Client: The target is a MoaD family protein from the TACK group, possibly just one domain of it.

Target sequence: MRVKVKTFATLRDITGGIIHDIEVRDGSKLRDVLEEVFNLYPDLRDEVLDDEGSLKSGYRLLVNGREATHIGGFDLEVKDGDVIALFPPVAGG

Starting binder: SRYLGRIVRYGRRINELNSAEAQDLEDDAVMYRRESPGRPRLRALLAQAIQAADILTVMLEGSEARGDKRPSGEIRAQRAELLSLIDKIAAAA

The predicted pose of the binder on its target:
Amino acid sequence: MRVKVKTFATLRDITGGIIHDIEVRDGSKLRDVLEEVFNLYPDLRDEVLDDEGSLKSGYRLLVNGREATHIGGFDLEVKDGDVIALFPPVAGG
Amino acid sequence: SRYLGRIVRYGRRINELNSAEAQDLEDDAVMYRRESPGRPRLRALLAQAIQAADILTVMLEGSEARGDKRPSGEIRAQRAELLSLIDKIAAAA
């Protein structure tokens, strides 16, 4: 199945674009999609995940416009055509 | 500044179901009030507003894909107001 991963703001500098089509097996979890993206763009992993493999504070991960942490986090089962969006922290600095 | 209060309000609408996200946007607004006025601060505010608009766009697309008529209308209205605010901030910066 195929999902779309969108990266925004400074994350686009790592991924070279806004929208990426990602192929995963049926029944895959959000973590599996993210792992595929991180394999394509290794610097993105270090940017968005801490040393424990969790999303760094202030990063936002949305699936079909809803915060992933509210609907299953990394264990959320993704569906064909899902849109995953990743935003860096808004705090200036 | 009148733009700061509007951006905090939109941040709250984005994060209605996520109090942690609403607090992060309020903290950014407090930081803005404490900094010296000028173009660098307006530029930072513009970047925050643009990211809020991108989040609203992703939320709207998801809501429309699900057929959530009332939430889609609310998100669309908030996005339109924020885009207008972005135009004003950009003109001032």
């Amino acid at each position: 199945m195929r999902v779309k991963v969108k990266t925004f703001a400074t994350l686009r500098d790592i991924t070279g674009g806004i929208i990426h089509d990602i192929e995963v097996r049926d029944g895959s979890k959000l973590r599996d999609v993210l792992e595929e993206v991180f394999n394509l763009y290794p610097d993105l992993r270090d940017e968005v995940l801490d040393d424990e493999g969790s999303l760094k504070s202030g990063y936002r991960l949305l699936v079909n416009g809803r915060e992933a942490t509210h609907i299953g986090g990394f264990d959320l089962e993704v569906k064909d055509g899902d849109v995953i969006a990743l935003f860096p922290p808004v705090a200036g600095g | 500044s009148r733009y700061l209060g509007r951006i905090v309000r939109y941040g709250r609408r984005i994060n209605e179901l996520n109090s942690a996200e609403a607090q992060d946007l309020e903290d950014d607004a407090v930081m803005y009030r404490r900094e010296s006025p000028g173009r660098p601060r307006l530029r930072a505010l513009l970047a925050q507003a643009i990211q809020a608009a991108d989040i609203l766009t992703v939320m709207l697309e998801g809501s429309e894909a699900r057929g959530d008529k009332r939430p889609s209308g609310e998100i669309r209205a908030q996005r339109a107001e924020l885009l207008s605010l972005i135009d004003k901030i950009a003109a001032a910066a």

Consultant: Every structure and outcome here is computed by a prediction model, with nothing measured in an assay.

Client: Would Q51K/R66V in the binder tighten or loosen its grip on the target?

Consultant: Loosen it greatly, by the prediction. In the starting design, Q51 on helix 3 rests against target F87 and V90 and hydrogen-bonds to the backbone of P88. Binder R66 hydrogen-bonds to the target's N64 backbone and lies against the target's own R66. The variant cannot be placed reliably on the target, and either swap could be responsible.

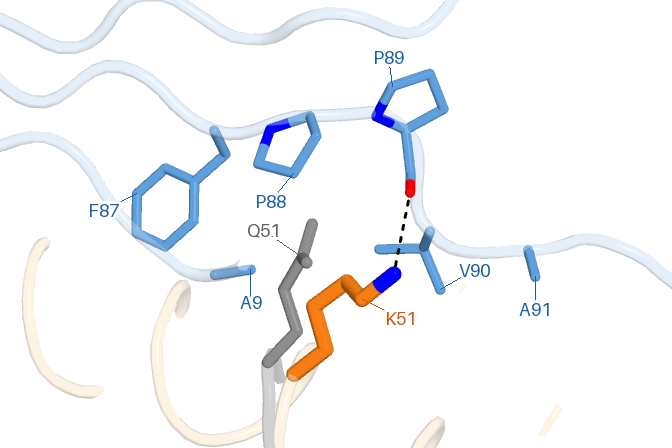
Q51K near target F87, P88 and V90, with the old side chain gray, the new one orange and target residues blue. Dashes in these pictures mark polar contacts in a single prediction; some don't hold up in repeat predictions, and the text doesn't count them.

Client: Compared with the parent sequence, does Q51N/E74Q/A93S improve binding?

Consultant: Yes, predicted binding improves, and this becomes the parent sequence. The shorter N51 trades packing on target F87 and V90 for A9 and P88, and hydrogen-bonds to the backbones of P88 and P89. The binder shifts, bringing its A52 against target V90 and breaking its E61 salt bridge to target K6. Binder positions 74 and 93 make no lasting contact before or after. A short amide may suit this target loop, though the swap isn't isolated.

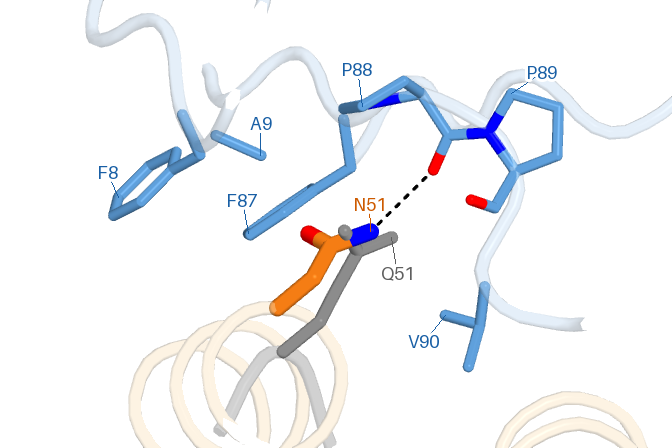
Q51N beside target A9, P88, P89 and V90.

Client: Does the N18L/D24E variant represent an improvement?

Consultant: Yes, a predicted improvement, and both swaps carry forward. N18, in a binder loop, touches target R66 and E67 and hydrogen-bonds to the E67 backbone; L18 gives that up. Binder position 24 stays clear of the target. As the pose moves, binder G11 and N15 lose hydrogen bonds to target R60, N51 moves from target A9 to V90, M59 meets target L62, and Q74 hydrogen-bonds to target H70. The benefit may come from this reseating.

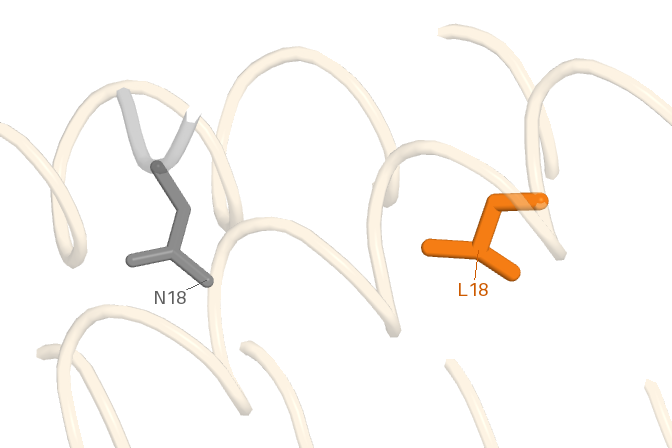
N18L, with the old binder laid onto the new pose and no target residue close enough to draw.

Client: Quick sanity check on E26R: gain, loss, or wash?

Consultant: A large predicted gain, so R26 joins the parent sequence. E26, on binder helix 2, has no stable contact with the target, and the new arginine sits near target R12. Like charges ordinarily repel, so the contacts don't explain this result.

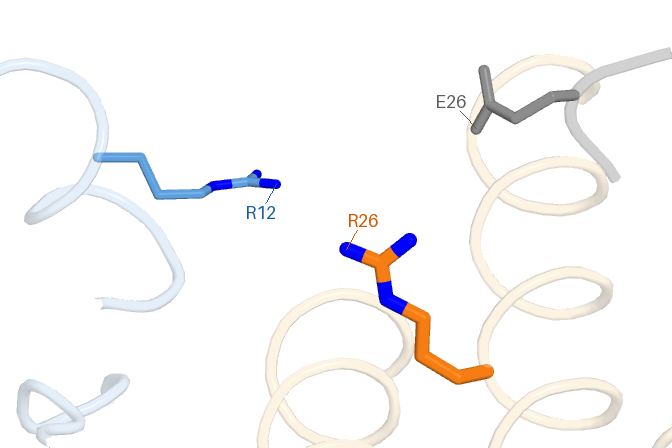
E26R near target R12, with the old binder laid onto the new pose.

Client: What happens to binding if we go with N51F/R66E?

Consultant: It is predicted to get much weaker. In the parent sequence, N51 touches target V90 and binder R66 still bonds to the target's N64 backbone. The variant has no dependable pose. Glutamate might seem a natural partner for target R66, but it cannot donate the hydrogen bond that arginine does, and phenylalanine may crowd the V90 loop. The effects can't be separated.

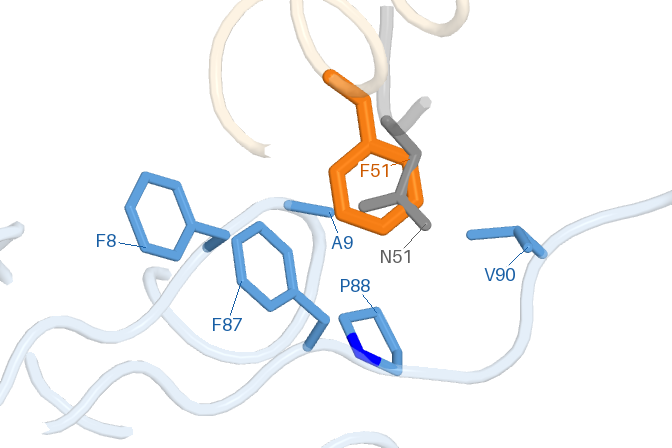
N51F near target F87, P88 and V90.

Client: Would A47V/I55P/M59R make the binder better?

Consultant: Probably not; it looks far worse in the model. On binder helix 3, V47 loses alanine's faint touch on target V90, while P55 keeps isoleucine's contacts with target R60 and F87. R59 still lies on target L62 and adds a salt bridge to E67, but approaches the positive R60. Binder Q48 and N51 come off target V90. Proline lacks the backbone NH a helix needs, so distortion is a plausible contributor.

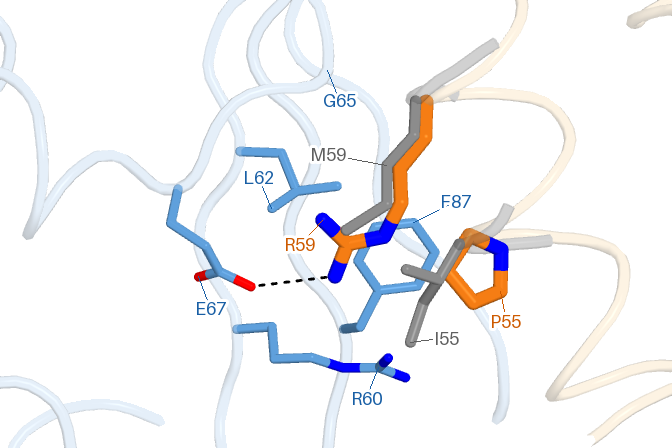
M59R and I55P near target R60, L62, E67 and F87.

Client: Would Q48H/R66M tighten or loosen the grip?

Consultant: Loosen it sharply, the model suggests. Q48, on binder helix 3, lies against target V90 and A91 and hydrogen-bonds to the A91 backbone. Histidine keeps the A91 interactions but loses V90, while M66 keeps none of arginine's contacts. The binder shifts, losing the bonds from its E61 to target K6 and its Q74 to the target's E67 backbone. Weakening both ends of helix 3 may be the cause.

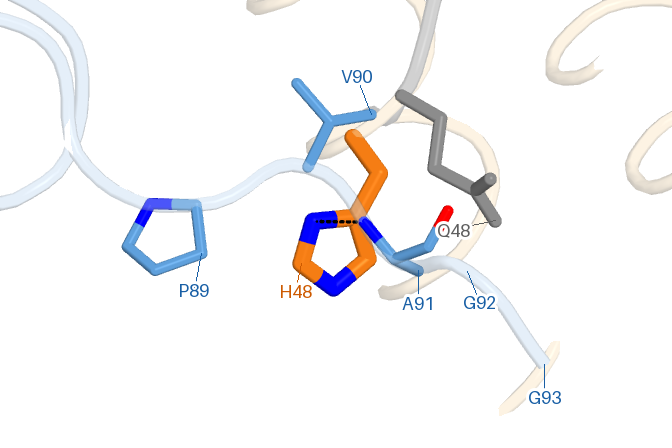
Q48H beside target V90 and A91.

Client: Does Q48F/N51F/D54V bind better than the parent sequence?

Consultant: No, predicted binding declines steeply, and no trustworthy pose emerges. The variant replaces the binder's polar residues at target A91, V90 and F8 with hydrophobic ones. Those target side chains are nonpolar, but the neighboring backbone offers hydrogen bonds, so extra hydrophobic bulk may fit poorly. No individual swap can be blamed.

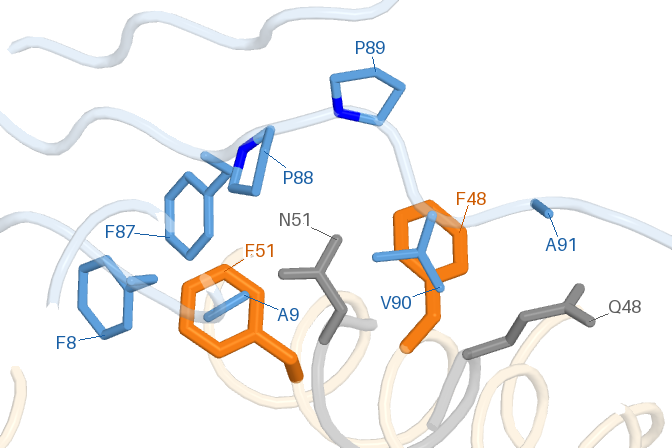
Q48F/N51F near target F87, V90 and A91, with the variant laid onto the earlier design's pose.

Client: Is the I55F variant an improvement?

Consultant: No, a major predicted regression. Binder I55 sits against target R60 and F87. Phenylalanine keeps both and reaches L62 as well, but the binder shifts, its M59 losing target L62 and its N51 losing target V90. The ring probably takes more room than this spot allows, displacing its neighbors.

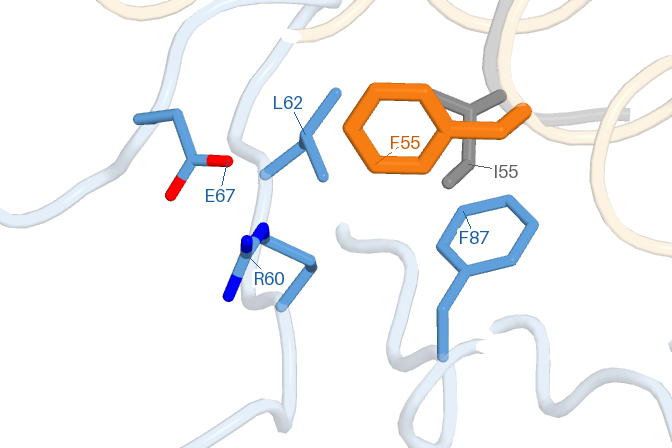
I55F among target R60, L62 and F87.

Client: Q48L/Q78M: gain, loss, or wash?

Consultant: A heavy loss, as modelled. L48 retains glutamine's packing on target V90 and A91 but cannot make its hydrogen bond. On binder helix 4, Q78 hydrogen-bonds to target R60, whereas M78 finds no lasting partner. The pose changes somewhat, with binder L18 meeting target L62 and Y32 meeting target V90. That new packing apparently fails to repay the lost polar contacts.

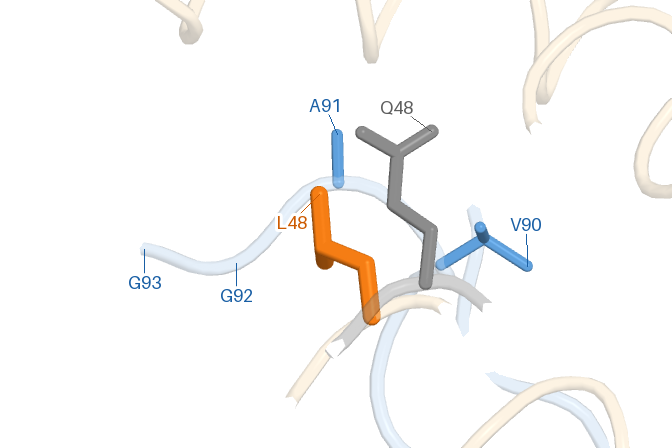
Q48L beside target V90 and A91.

Client: What happens to binding with R34A/D54E?

Consultant: It is expected to get far weaker. Binder position 34, on helix 2, is out of steady contact either way. E54 keeps aspartate's packing on target F8 and reaches R12 for a salt bridge. However, the binder shifts, and its E61 loses target K6 while its Q74 loses the target's E67 backbone. The new bridge may come at their expense, or R34 may matter to the binder's fold.

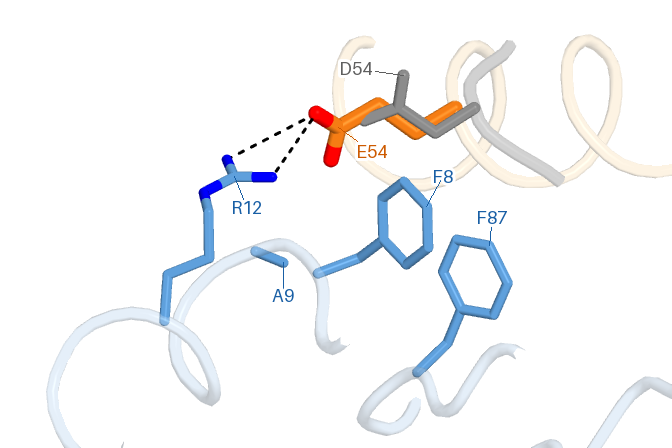
D54E near target F8 and R12.

Client: Would A47L/R66D/Q74S make the binder better?

Consultant: Probably not; the prediction is much worse. L47 loses alanine's slight contact with target V90, and D66 keeps none of arginine's interactions. Binder Q74 lies against target E67 and H70, hydrogen-bonding to the backbone of the former and to the latter, while serine only grazes H70. The shorter side chains at 66 and 74 likely cannot span the gap.

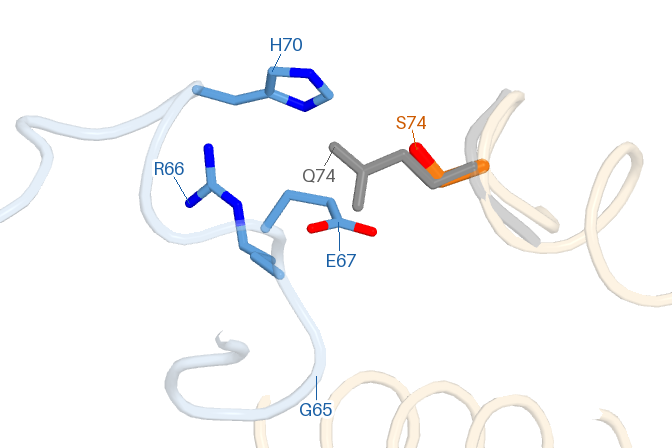
Q74S near target E67 and H70.

Client: Would A47F/M59F tighten or loosen the grip?

Consultant: Loosen it a great deal, according to the model. F47 settles on target V90, which alanine only brushes, and F59 adds target G65 to methionine's contact with L62. Meanwhile binder Q74 gives up target E67 and its hydrogen bond to H70, bonding to the G65 backbone instead. The added bulk may push Q74 out of a better arrangement.

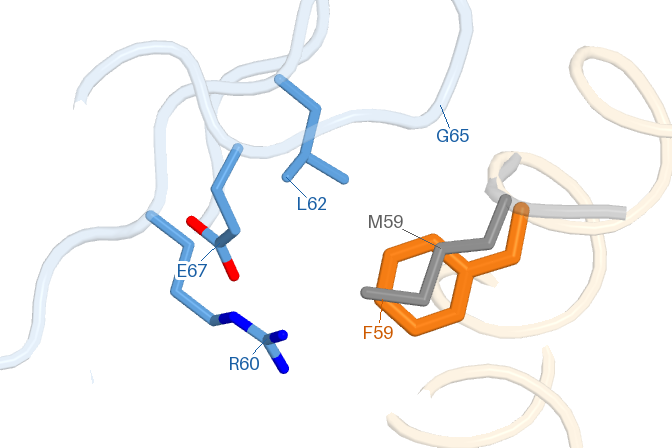
M59F near target L62, G65 and E67.

Client: Against the parent sequence, does D54Y/E61Y improve binding?

Consultant: No, computed binding falls a long way. Binder D54 normally lies on target F8, and E61 pairs with target K6. In the variant, Y54 contacts target A9, F87, P88 and V90 and hydrogen-bonds to the P88 backbone, while Y61 spreads over target K6, F8, L62, A85 and F87. The salt bridge is gone and the binder docks differently, suggesting that the original pose cannot accommodate these rings together.

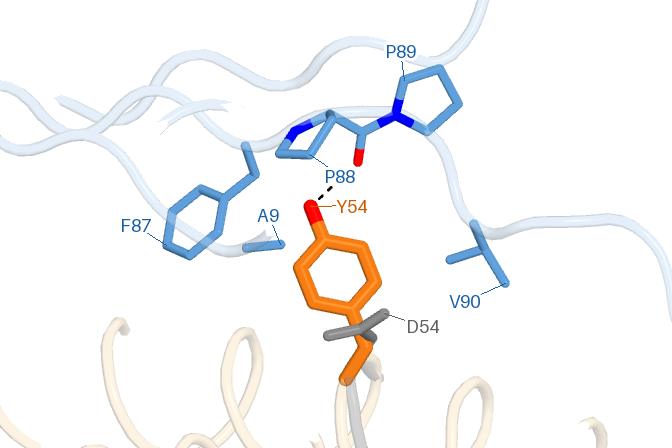
D54Y near target A9, F87, P88 and V90, with the old binder laid onto the new pose.

Client: Does R26I/R66Y represent an improvement?

Consultant: No, a large predicted regression. I26 lacks arginine's proximity to target R12. Y66 touches and hydrogen-bonds to target R66 but drops the bond to the N64 backbone. The pose shifts: binder Y3 engages target G65 and R66, while E61 loses target K6 and Q74 loses target E67. Removing the previously helpful R26 may contribute, as may losing the N64 bond.

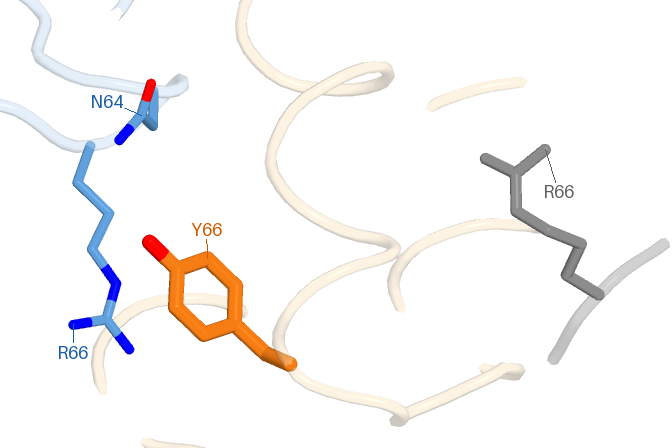
R66Y near target N64 and R66, with the old binder laid onto the new pose.

Client: Quick check on D54E/E61Q/R66G: gain, loss, or wash?

Consultant: A predicted loss, clear though less severe. E54 stays on target F8, as aspartate does, with no bridge to R12 here. Neutral Q61 trades the salt bridge with target K6 for a glancing contact, and G66 has no side chain to reach target N64 or R66. Losing these polar anchors is the likely cost.

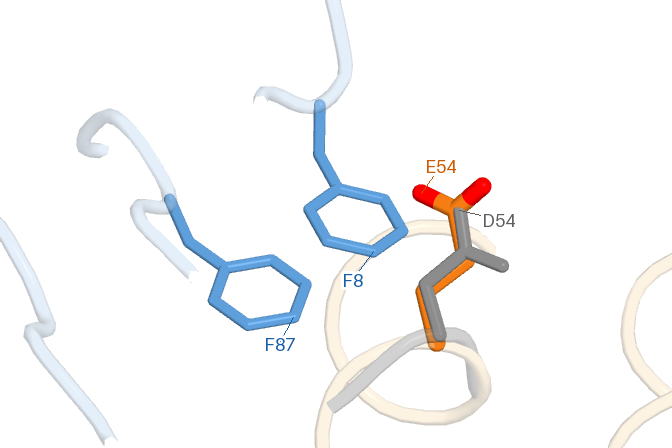
D54E beside target F8 and F87.

Client: What happens to binding if we go with Q48W?

Consultant: It gets much weaker in the prediction. Tryptophan still touches target V90 but loses glutamine's packing and backbone hydrogen bond at A91. The binder moves, its I55 leaving target R60 and its M59 leaving target L62. With only one swap involved, this points to a need for a slim hydrogen-bonding side chain at 48.

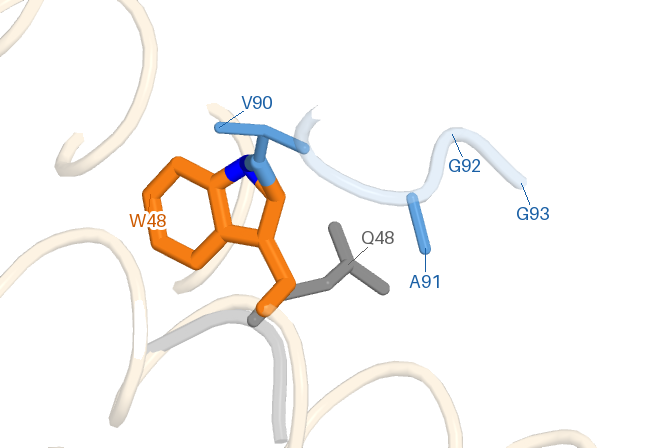
Q48W near target V90 and A91.

Client: Which design comes out best overall?

Consultant: The one carrying N18L/D24E/E26R/Q51N/E74Q/A93S. It is predicted to bind far better than the starting design, with a confidently modelled interface.

Its sequence: SRYLGRIVRYGRRINELLSAEAQELRDDAVMYRRESPGRPRLRALLAQAINAADILTVMLEGSEARGDKRPSGQIRAQRAELLSLIDKIAAAS

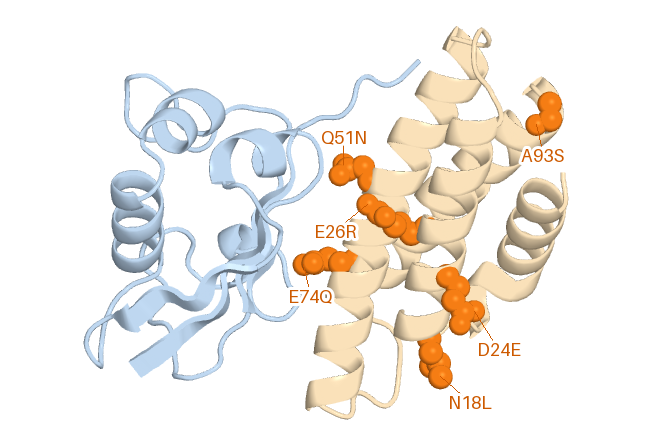
The whole final complex, with the target pale blue, the binder pale orange and side chains that differ from the start as orange spheres.

Client: What does this target want from a binder?

Consultant: The predictions favor a helix with modestly sized nonpolar side chains in the middle and polar ones around them. Binder I55, V58 and M59 cover the target's strand residues R60, L62, A85 and F87, along with F8, where binder D54 also rests. At one end, the amides Q48 and N51 meet the target's V90 loop, with Q48 bonding to the A91 backbone. At the other, an acidic E61 pairs with target K6, and binder R66 reaches the N64 backbone. From helix 4, Q74 and Q78 offer long amides to target E67, H70 and R60. Arginine is also favored at binder position 26, for reasons that remain unclear.

The clearest things to avoid are tryptophan at binder position 48 and phenylalanine at 55, each unfavorable on its own. Variants that put aromatics at 47, 51, 54, 59 or 61, put proline in helix 3, or replace binder R66 also fare worse, though always alongside other swaps. In these predictions, extra packing or a new salt bridge is a poor trade when it displaces the contacts already holding the binder in place.